# Fitting an antibody to a NucS domain

A glutamate on a target helix, met by both side chains and backbone of the starting antibody, marks this site. The target is an endonuclease NucS C-terminal domain-containing protein from an unclassified Sphingomonas. All structures and binding effects described here are computed, not measured.

Target: MDLADTITADANFLREREMQTQVRLQLGTLEPGLVAIDGAIEVSVATGRIDILARDAEGRTVVIELKPGKCPAGALEQLLAYAYDIEQEHGTGVRAMLVAGSFSDRIRAAARRAGGVELRTYAYSLNFATLA

Starting Fv: VH: DVQLQESGPSLVKPSQTLSLTCSVTGDSSRVYRLSWIRKFPGNRLEYMGYVAKGGSTHYNPSLKSRISITRDTSKNQYYLDLNSVTTEDTATYYCANRANSYWGQGTLVTVSA VL: DIVLTQSPATLSVTPGNSVSLSCRASQSVDFRLHWYQQKSHESPRLLIKATDERVSGIPSRFSGSGSGTDFTLSINSVETEDFGMYFCQQSYDINKTFGGGTKLEIK

A model of the two together, with the target as the first chain:
Amino acid sequence: MDLADTITADANFLREREMQTQVRLQLGTLEPGLVAIDGAIEVSVATGRIDILARDAEGRTVVIELKPGKCPAGALEQLLAYAYDIEQEHGTGVRAMLVAGSFSDRIRAAARRAGGVELRTYAYSLNFATLA
Amino acid sequence: DVQLQESGPSLVKPSQTLSLTCSVTGDSSRVYRLSWIRKFPGNRLEYMGYVAKGGSTHYNPSLKSRISITRDTSKNQYYLDLNSVTTEDTATYYCANRANSYWGQGTLVTVSA
Amino acid sequence: DIVLTQSPATLSVTPGNSVSLSCRASQSVDFRLHWYQQKSHESPRLLIKATDERVSGIPSRFSGSGSGTDFTLSINSVETEDFGMYFCQQSYDINKTFGGGTKLEIK
Repeated sequence: MDLADTITADANFLREREMQTQVRLQLGTLEPGLVAIDGAIEVSVATGRIDILARDAEGRTVVIELKPGKCPAGALEQLLAYAYDIEQEHGTGVRAMLVAGSFSDRIRAAARRAGGVELRTYAYSLNFATLA
Repeated sequence: DVQLQESGPSLVKPSQTLSLTCSVTGDSSRVYRLSWIRKFPGNRLEYMGYVAKGGSTHYNPSLKSRISITRDTSKNQYYLDLNSVTTEDTATYYCANRANSYWGQGTLVTVSA
Repeated sequence: DIVLTQSPATLSVTPGNSVSLSCRASQSVDFRLHWYQQKSHESPRLLIKATDERVSGIPSRFSGSGSGTDFTLSINSVETEDFGMYFCQQSYDINKTFGGGTKLEIK
């Protein structure tokens, strides 16, 4: 195994599907009381596919977009389009959440200016156990 | 839990409109999309489209000139109208919810002169 | 439309043996491929969603695998209650489509 190929910042080892699985399994860690809407994981809409569609403890719909690693350009636009599509389908306002490993200052500023967008960061670590 | 039940005529004449009702009981607040799917003789399934909680719709392009899916929230009922039917529209019709996790029992509709 | 081709069309098996059912998509559906079972006189039942996620209440002898265009439903040690039709379905496109089905029957 080449150590350079194993550990690089540009080699994103967490694929979007793997991230979706971990986040879906741990929605309560992302926000207490958050649950996936049944049958709404990976929902296709007119503008694309939503990563997670959830309901919060107050019954509000939450549109969650997941980006492994550094949040790419265009992710905020994608999230806002999905949130609009779901607002039209549900007939009510929705929460919009973007989850990534990090966010540029530009994305942070754009999210603040747009309003109604929550940014969350994630991190992961390896835990090792010694077998007897 | 959500229960779905299809109802409507079992026989429709060609050129008429096929009209079906899906009645929803149980926790209807969790119905975000109500879909219609049909199964032809020979076991081919076709996704027809849906109506969303807010009233917007999406239809299979092959049906878009003939199909209408609507709802009456006061009755917890959803409707399928398929215009100008032919014998090729003979099928068992199902309504479904939660990305097709819950299905009604299905109703066979025969289109025959 | 995304075409899903299931093979074989019919699969005869003795209970206790294991089988694999194939679903091939005309273009990538990444992991948005689902499997349904339909027994005689029953509505379709969702078995596996998103390639490999068993729905609550589905026996562990059912498993899914694959990605992109090539997907497999595996039934380990088939039981008599498993005979019937099996369909794959993609939700990658808003215009959802189903495969033509595989009939699992007793040998």

Binder residues are labelled VH or VL; all others belong to the target. Numbering is sequential along each chain. Each mutant is compared with the working design, the best so far.

## Mutant 1

VH Tyr32 lies against Ile37 and His90 and hydrogen-bonds to Arg55. What does p.Tyr32Thr do?

Result: A predicted loss. Threonine keeps only His90, probably being too short to span this patch, and new contacts from VH Arg98 do not compensate.

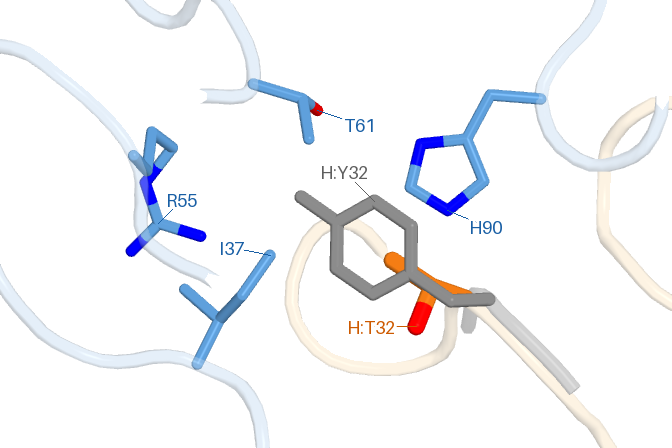
VH p.Tyr32Thr near Ile37, Arg55 and His90, with the old side chain gray, the new one orange and target residues blue. The close-ups each come from a single predicted structure, whose polar contacts are dashed; some don't hold up in repeat predictions, and the text doesn't count them.

## Mutant 2

VL Tyr92 rests on Arg49 and hydrogen-bonds to it, while its backbone bonds to Ser44 and Arg49. How does p.Tyr92Phe fare?

Result: Predicted affinity is about unchanged, so tyrosine stays. Phenylalanine preserves the packing and backbone bonds, suggesting the hydroxyl adds little.

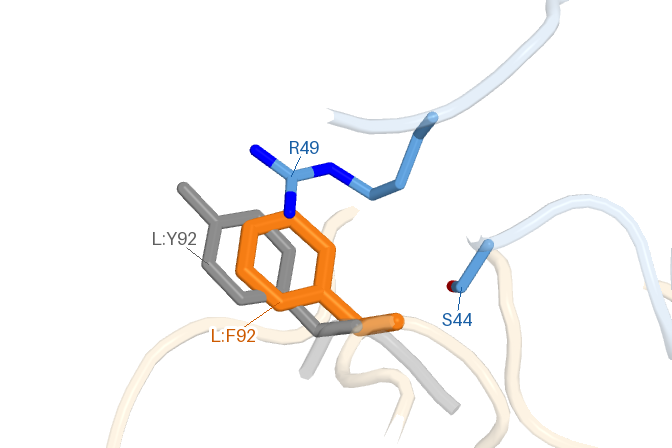
VL p.Tyr92Phe beside Ser44 and Arg49.

## Mutant 3

VH Arg98, in CDR-H3, forms a salt bridge with Asp38. What follows from p.Arg98Ile?

Result: The calculation favors it, and it joins the working design. Isoleucine gives up Asp38 and settles against Ile41. Burying nonpolar surface may be worth more here than the charge pair.

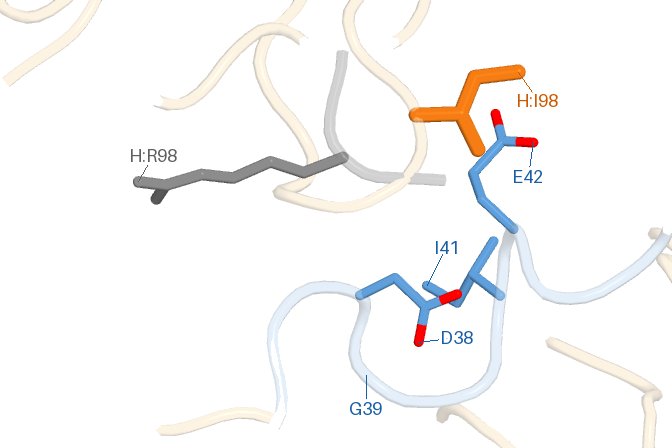
VH p.Arg98Ile with Asp38, Ile41 and Glu42.

## Mutant 4

VL Ile94, in CDR-L3, contacts Val45. How does p.Ile94Met compare?

Result: A predicted gain, carried forward. Methionine touches Ser44 as well as Val45, although VH Lys53 loses its backbone bond to Glu89. The longer, flexible side chain probably follows this target loop better.

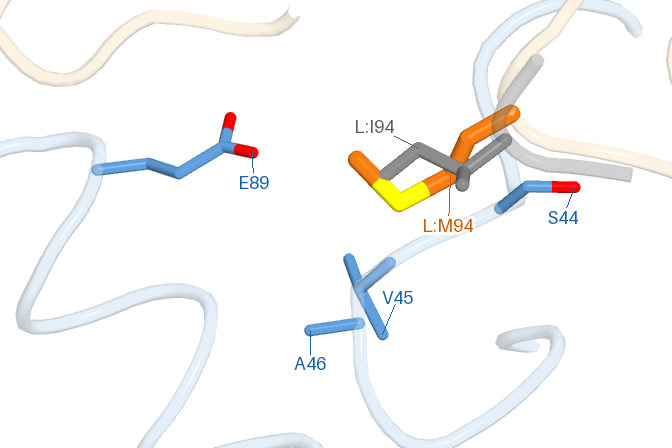
VL p.Ile94Met near Ser44 and Val45.

## Mutant 5

VH Ala52, in CDR-H2, sits against Glu89. What happens with p.Ala52Met?

Result: Predicted affinity is far lower, and no reliable binding arrangement emerges. There may be too little room for methionine beside Glu89.

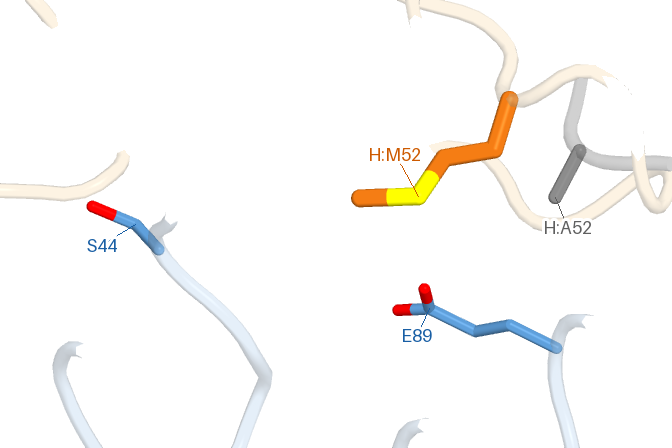
VH p.Ala52Met with Ser44 and Glu89.

## Mutant 6

VH Tyr32 contacts Ile37 and His90, VH Arg33 pairs with Glu42 and Glu89, VH Gly55 grazes Glu89, and VL Glu53 pairs with Arg17. What comes of combining VH p.Tyr32Leu, p.Arg33Tyr and p.Gly55Ser with VL p.Glu53Asp?

Result: The mutant is far inferior by the score, and its placement is uncertain. Losing the arginine's salt bridges is a plausible cause, but no swap is isolated.

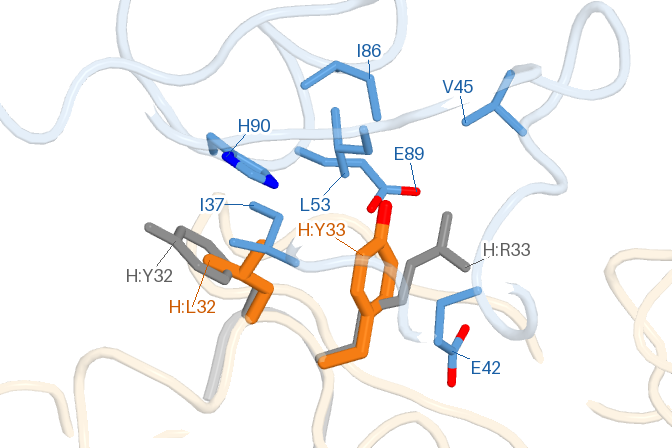
VH p.Arg33Tyr and p.Tyr32Leu, laid onto the earlier pose, near Ile37, Glu42, Glu89 and His90.

## Mutant 7

VH Gly54 makes a backbone-to-backbone hydrogen bond with Glu89. What is the effect of p.Gly54Thr?

Result: The calculation is essentially indifferent, and glycine remains. Threonine keeps that bond, adds one to the Gln88 backbone and touches Glu89 and His90. A side chain apparently fits, though the contacts do not explain why nothing is gained.

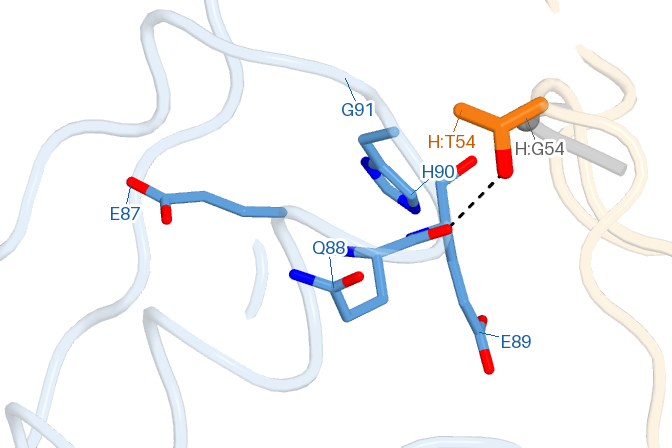
VH p.Gly54Thr beside Gln88, Glu89 and His90.

## Mutant 8

VH Arg33 bridges Glu42 and Glu89, and VH Ser56 brushes Gln88 and Glu89. VL Phe31 contacts Arg17 and Gln20, while VL Ser91 bonds to Ile41 and Ser44. How do VH p.Arg33Leu and p.Ser56Ala fare with VL p.Phe31Tyr and p.Ser91Gly?

Result: A large predicted loss, with no dependable model of the complex. Leucine cannot pair with the glutamates, although the other swaps may share the blame.

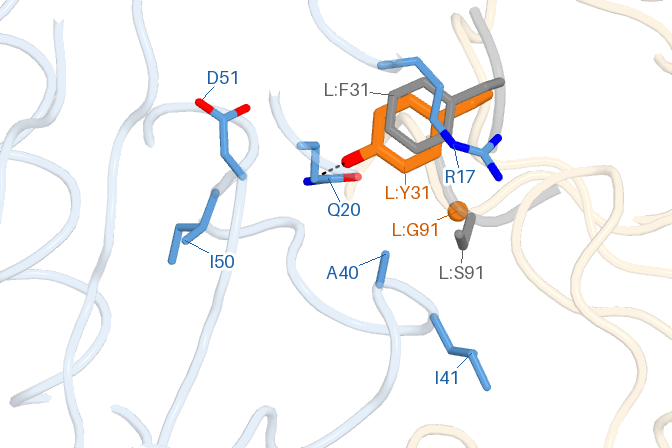
VL p.Phe31Tyr and p.Ser91Gly with Arg17, Gln20 and Ile41.

## Mutant 9

VH Gly54 holds Glu89 through its backbone. What does p.Gly54Asp bring?

Result: The calculation strongly disfavors it. Aspartate keeps the bond and touches Gln88 and Glu89, but VH Tyr50 loses its hold on Glu89. Since threonine is tolerated, repulsion between the acids is likelier than crowding.

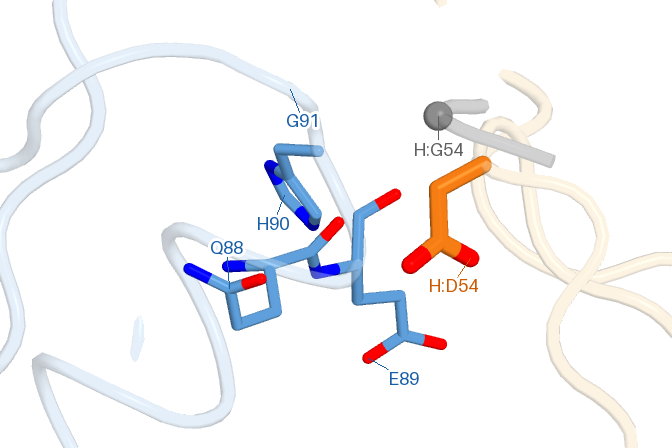
VH p.Gly54Asp near Gln88 and Glu89.

## Mutant 10

VH Arg33 pairs with Glu42 and Glu89 and bonds to the Ser44 backbone. What happens with p.Arg33Glu?

Result: Predicted affinity is much lower. The binder shifts, the new glutamate only skims Val43 and Ser44, and VH Tyr50 releases Glu89. This acidic spot probably needs a positive partner and repels a negative one.

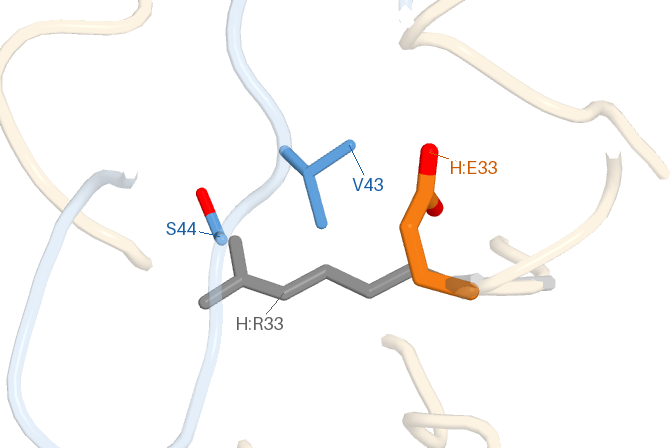
VH p.Arg33Glu near Val43 and Ser44, with the old binder laid onto the new pose.

## Mutant 11

VL Lys49, a framework residue, lightly touches Gly39 and Ile41. How does p.Lys49Phe compare?

Result: It is inferior by the score. The ring packs against both residues, so the contacts alone do not explain the loss.

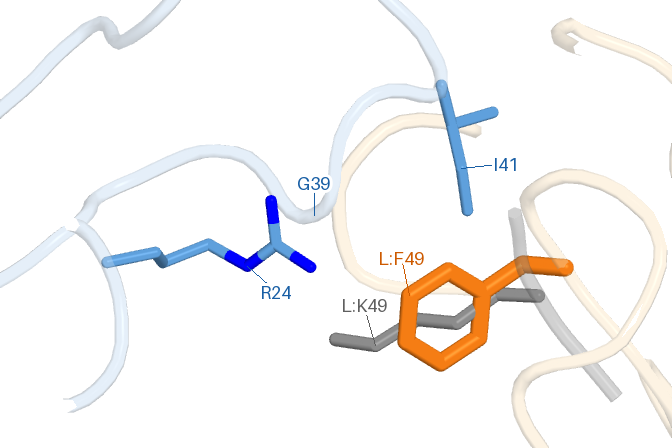
VL p.Lys49Phe beside Gly39 and Ile41.

## Mutant 12

VH Ala52 contacts Glu89, and VH Ala99 contacts Asp38 and Glu42. VL Tyr92 holds Ser44 and Arg49, while VL Asp93 grazes Ser44. What follows from VH p.Ala52Asp and p.Ala99Val plus VL p.Tyr92Ser and p.Asp93Ser?

Result: The calculation heavily disfavors the set and cannot place the binder with confidence. An acid beside Glu89, crowding near Asp38 or removal of the ring from Arg49 could each contribute.

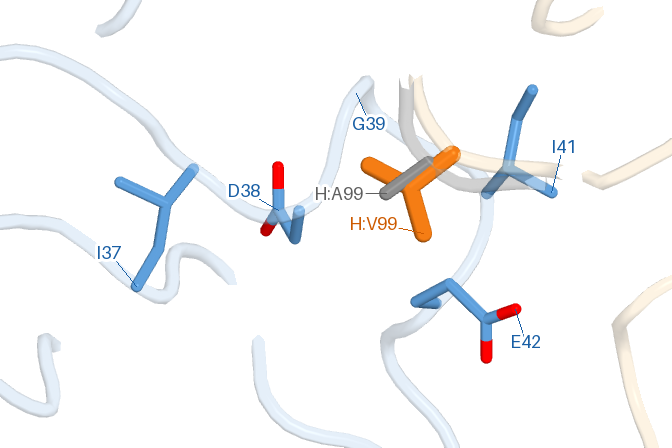
VH p.Ala99Val, laid onto the earlier pose, near Asp38 and Glu42.

## Mutant 13

VH Tyr32 contacts Ile37 and His90, VH His58 has no steady partner, VH Ile98 meets Ile41 and Glu42, and VL Met94 covers Ser44 and Val45. What do VH p.Tyr32Pro, p.His58Lys and p.Ile98Leu do with VL p.Met94Arg?

Result: A predicted loss. VL Arg94 extends to Ala46 and VH Lys58 finds no lasting contact, while VH Pro32 loses Ile37 and VH Leu98 loses Ile41. Reduced nonpolar packing may be responsible.

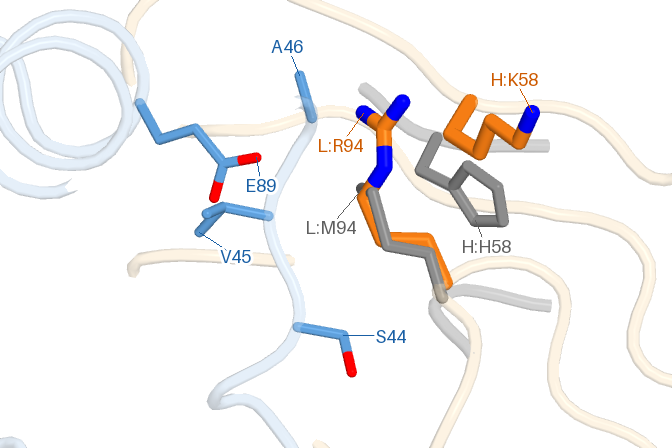
VL p.Met94Arg and VH p.His58Lys with Ser44, Val45 and Ala46.

## Mutant 14

VH Tyr32 contacts Ile37 and His90, VH Lys53 brushes Glu89 and His90, and VH Gly54 bonds to Glu89. VL Arg32 lies against the like-charged Arg49. How do VH p.Tyr32Trp, p.Lys53Leu and p.Gly54Ile fare with VL p.Arg32Phe?

Result: Predicted affinity is higher, and all four swaps are kept. VH Trp32 bonds to the Ile37 backbone and spans Ile37, Glu42, Leu53 and His90. VH Leu53 touches His90, VH Ile54 covers Gln88 through Gly91, and both make backbone bonds to Glu89. VL Phe32 meets Val43 and Arg49. Broader packing and relief of repulsion probably help, but no single swap can be credited.

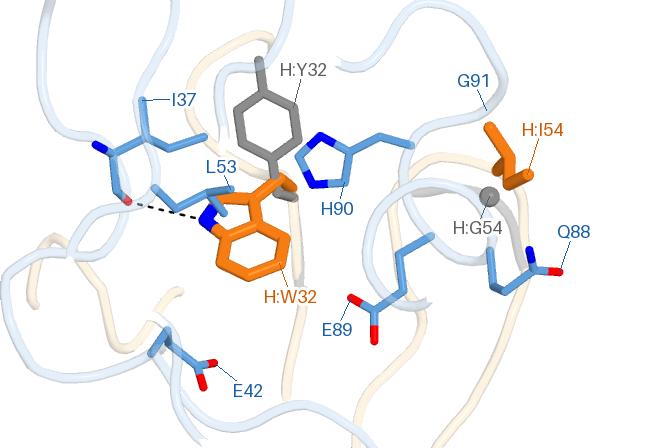
VH p.Tyr32Trp and p.Gly54Ile with Ile37, Leu53, Glu89 and His90.

## Mutant 15

VH Ala52 still sits against Glu89. What is the effect of p.Ala52Pro?

Result: It is far inferior by the score. Proline keeps that contact, but VH Trp32 loses Ile37 and Glu42. As with methionine, a snug position may be rejecting something larger, here perhaps with added loop strain.

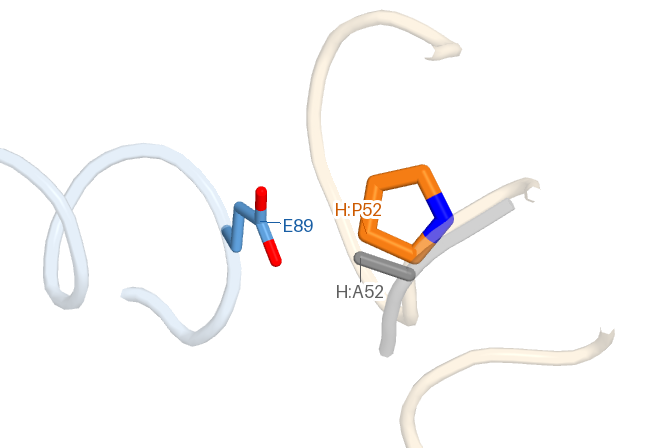
VH p.Ala52Pro beside Glu89.

## Mutant 16

VH Arg33 bridges Glu42 and Glu89, VH Ser35 grazes Glu42, VH Ile54 covers Gln88 through Gly91, and VH Ala99 contacts Asp38 and Glu42. What comes of VH p.Arg33Lys, p.Ser35Asp, p.Ile54His and p.Ala99Tyr?

Result: A large predicted loss, without a trustworthy pose. Lysine may not reproduce arginine's hydrogen bonds, aspartate may repel Glu42, and tyrosine may crowd the interface; these effects cannot be separated.

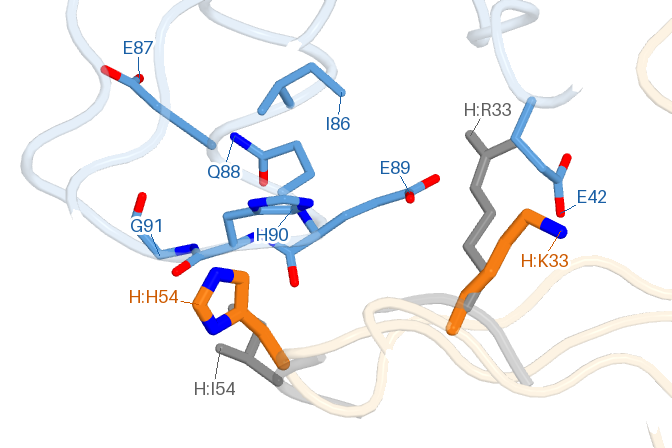
VH p.Ile54His and p.Arg33Lys, laid onto the earlier pose, near Glu42, Glu89 and His90.

## What this target wants

The best design is mutant 14, far superior to the start by the score and with a confidently modelled interface. It carries VH p.Tyr32Trp, p.Lys53Leu, p.Gly54Ile and p.Arg98Ile, plus VL p.Arg32Phe and p.Ile94Met.

Final Fv: VH: DVQLQESGPSLVKPSQTLSLTCSVTGDSSRVWRLSWIRKFPGNRLEYMGYVALIGSTHYNPSLKSRISITRDTSKNQYYLDLNSVTTEDTATYYCANIANSYWGQGTLVTVSA VL: DIVLTQSPATLSVTPGNSVSLSCRASQSVDFFLHWYQQKSHESPRLLIKATDERVSGIPSRFSGSGSGTDFTLSINSVETEDFGMYFCQQSYDMNKTFGGGTKLEIK

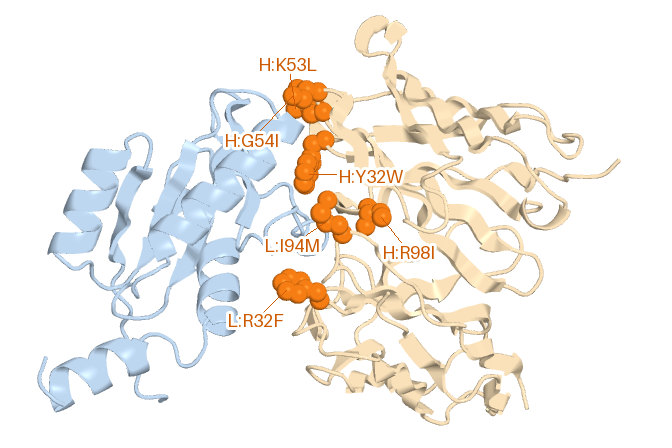
The final complex, with the target pale blue, the binder pale orange and side chains that differ from the start as orange spheres.

The predictions favor a polar anchor surrounded by nonpolar packing. VH Arg33 bridges Glu42 and Glu89, while VH Tyr50 and the CDR-H2 backbone also hold Glu89, with a small alanine at VH 52. Around them, the calculations prefer a large aromatic at VH 32, isoleucine at VH 98 against Ile41, and methionine at VL 94 over Ser44 and Val45. Either tyrosine or phenylalanine suits VL 92 beside Arg49. Nonpolar side chains at VH 53, VH 54 and VL 32 are supported only as a group with VH Trp32.

The predictions disfavor acids near Glu89, replacing VH Arg33, enlarging VH Ala52, shrinking VH 32 and putting phenylalanine at VL 49.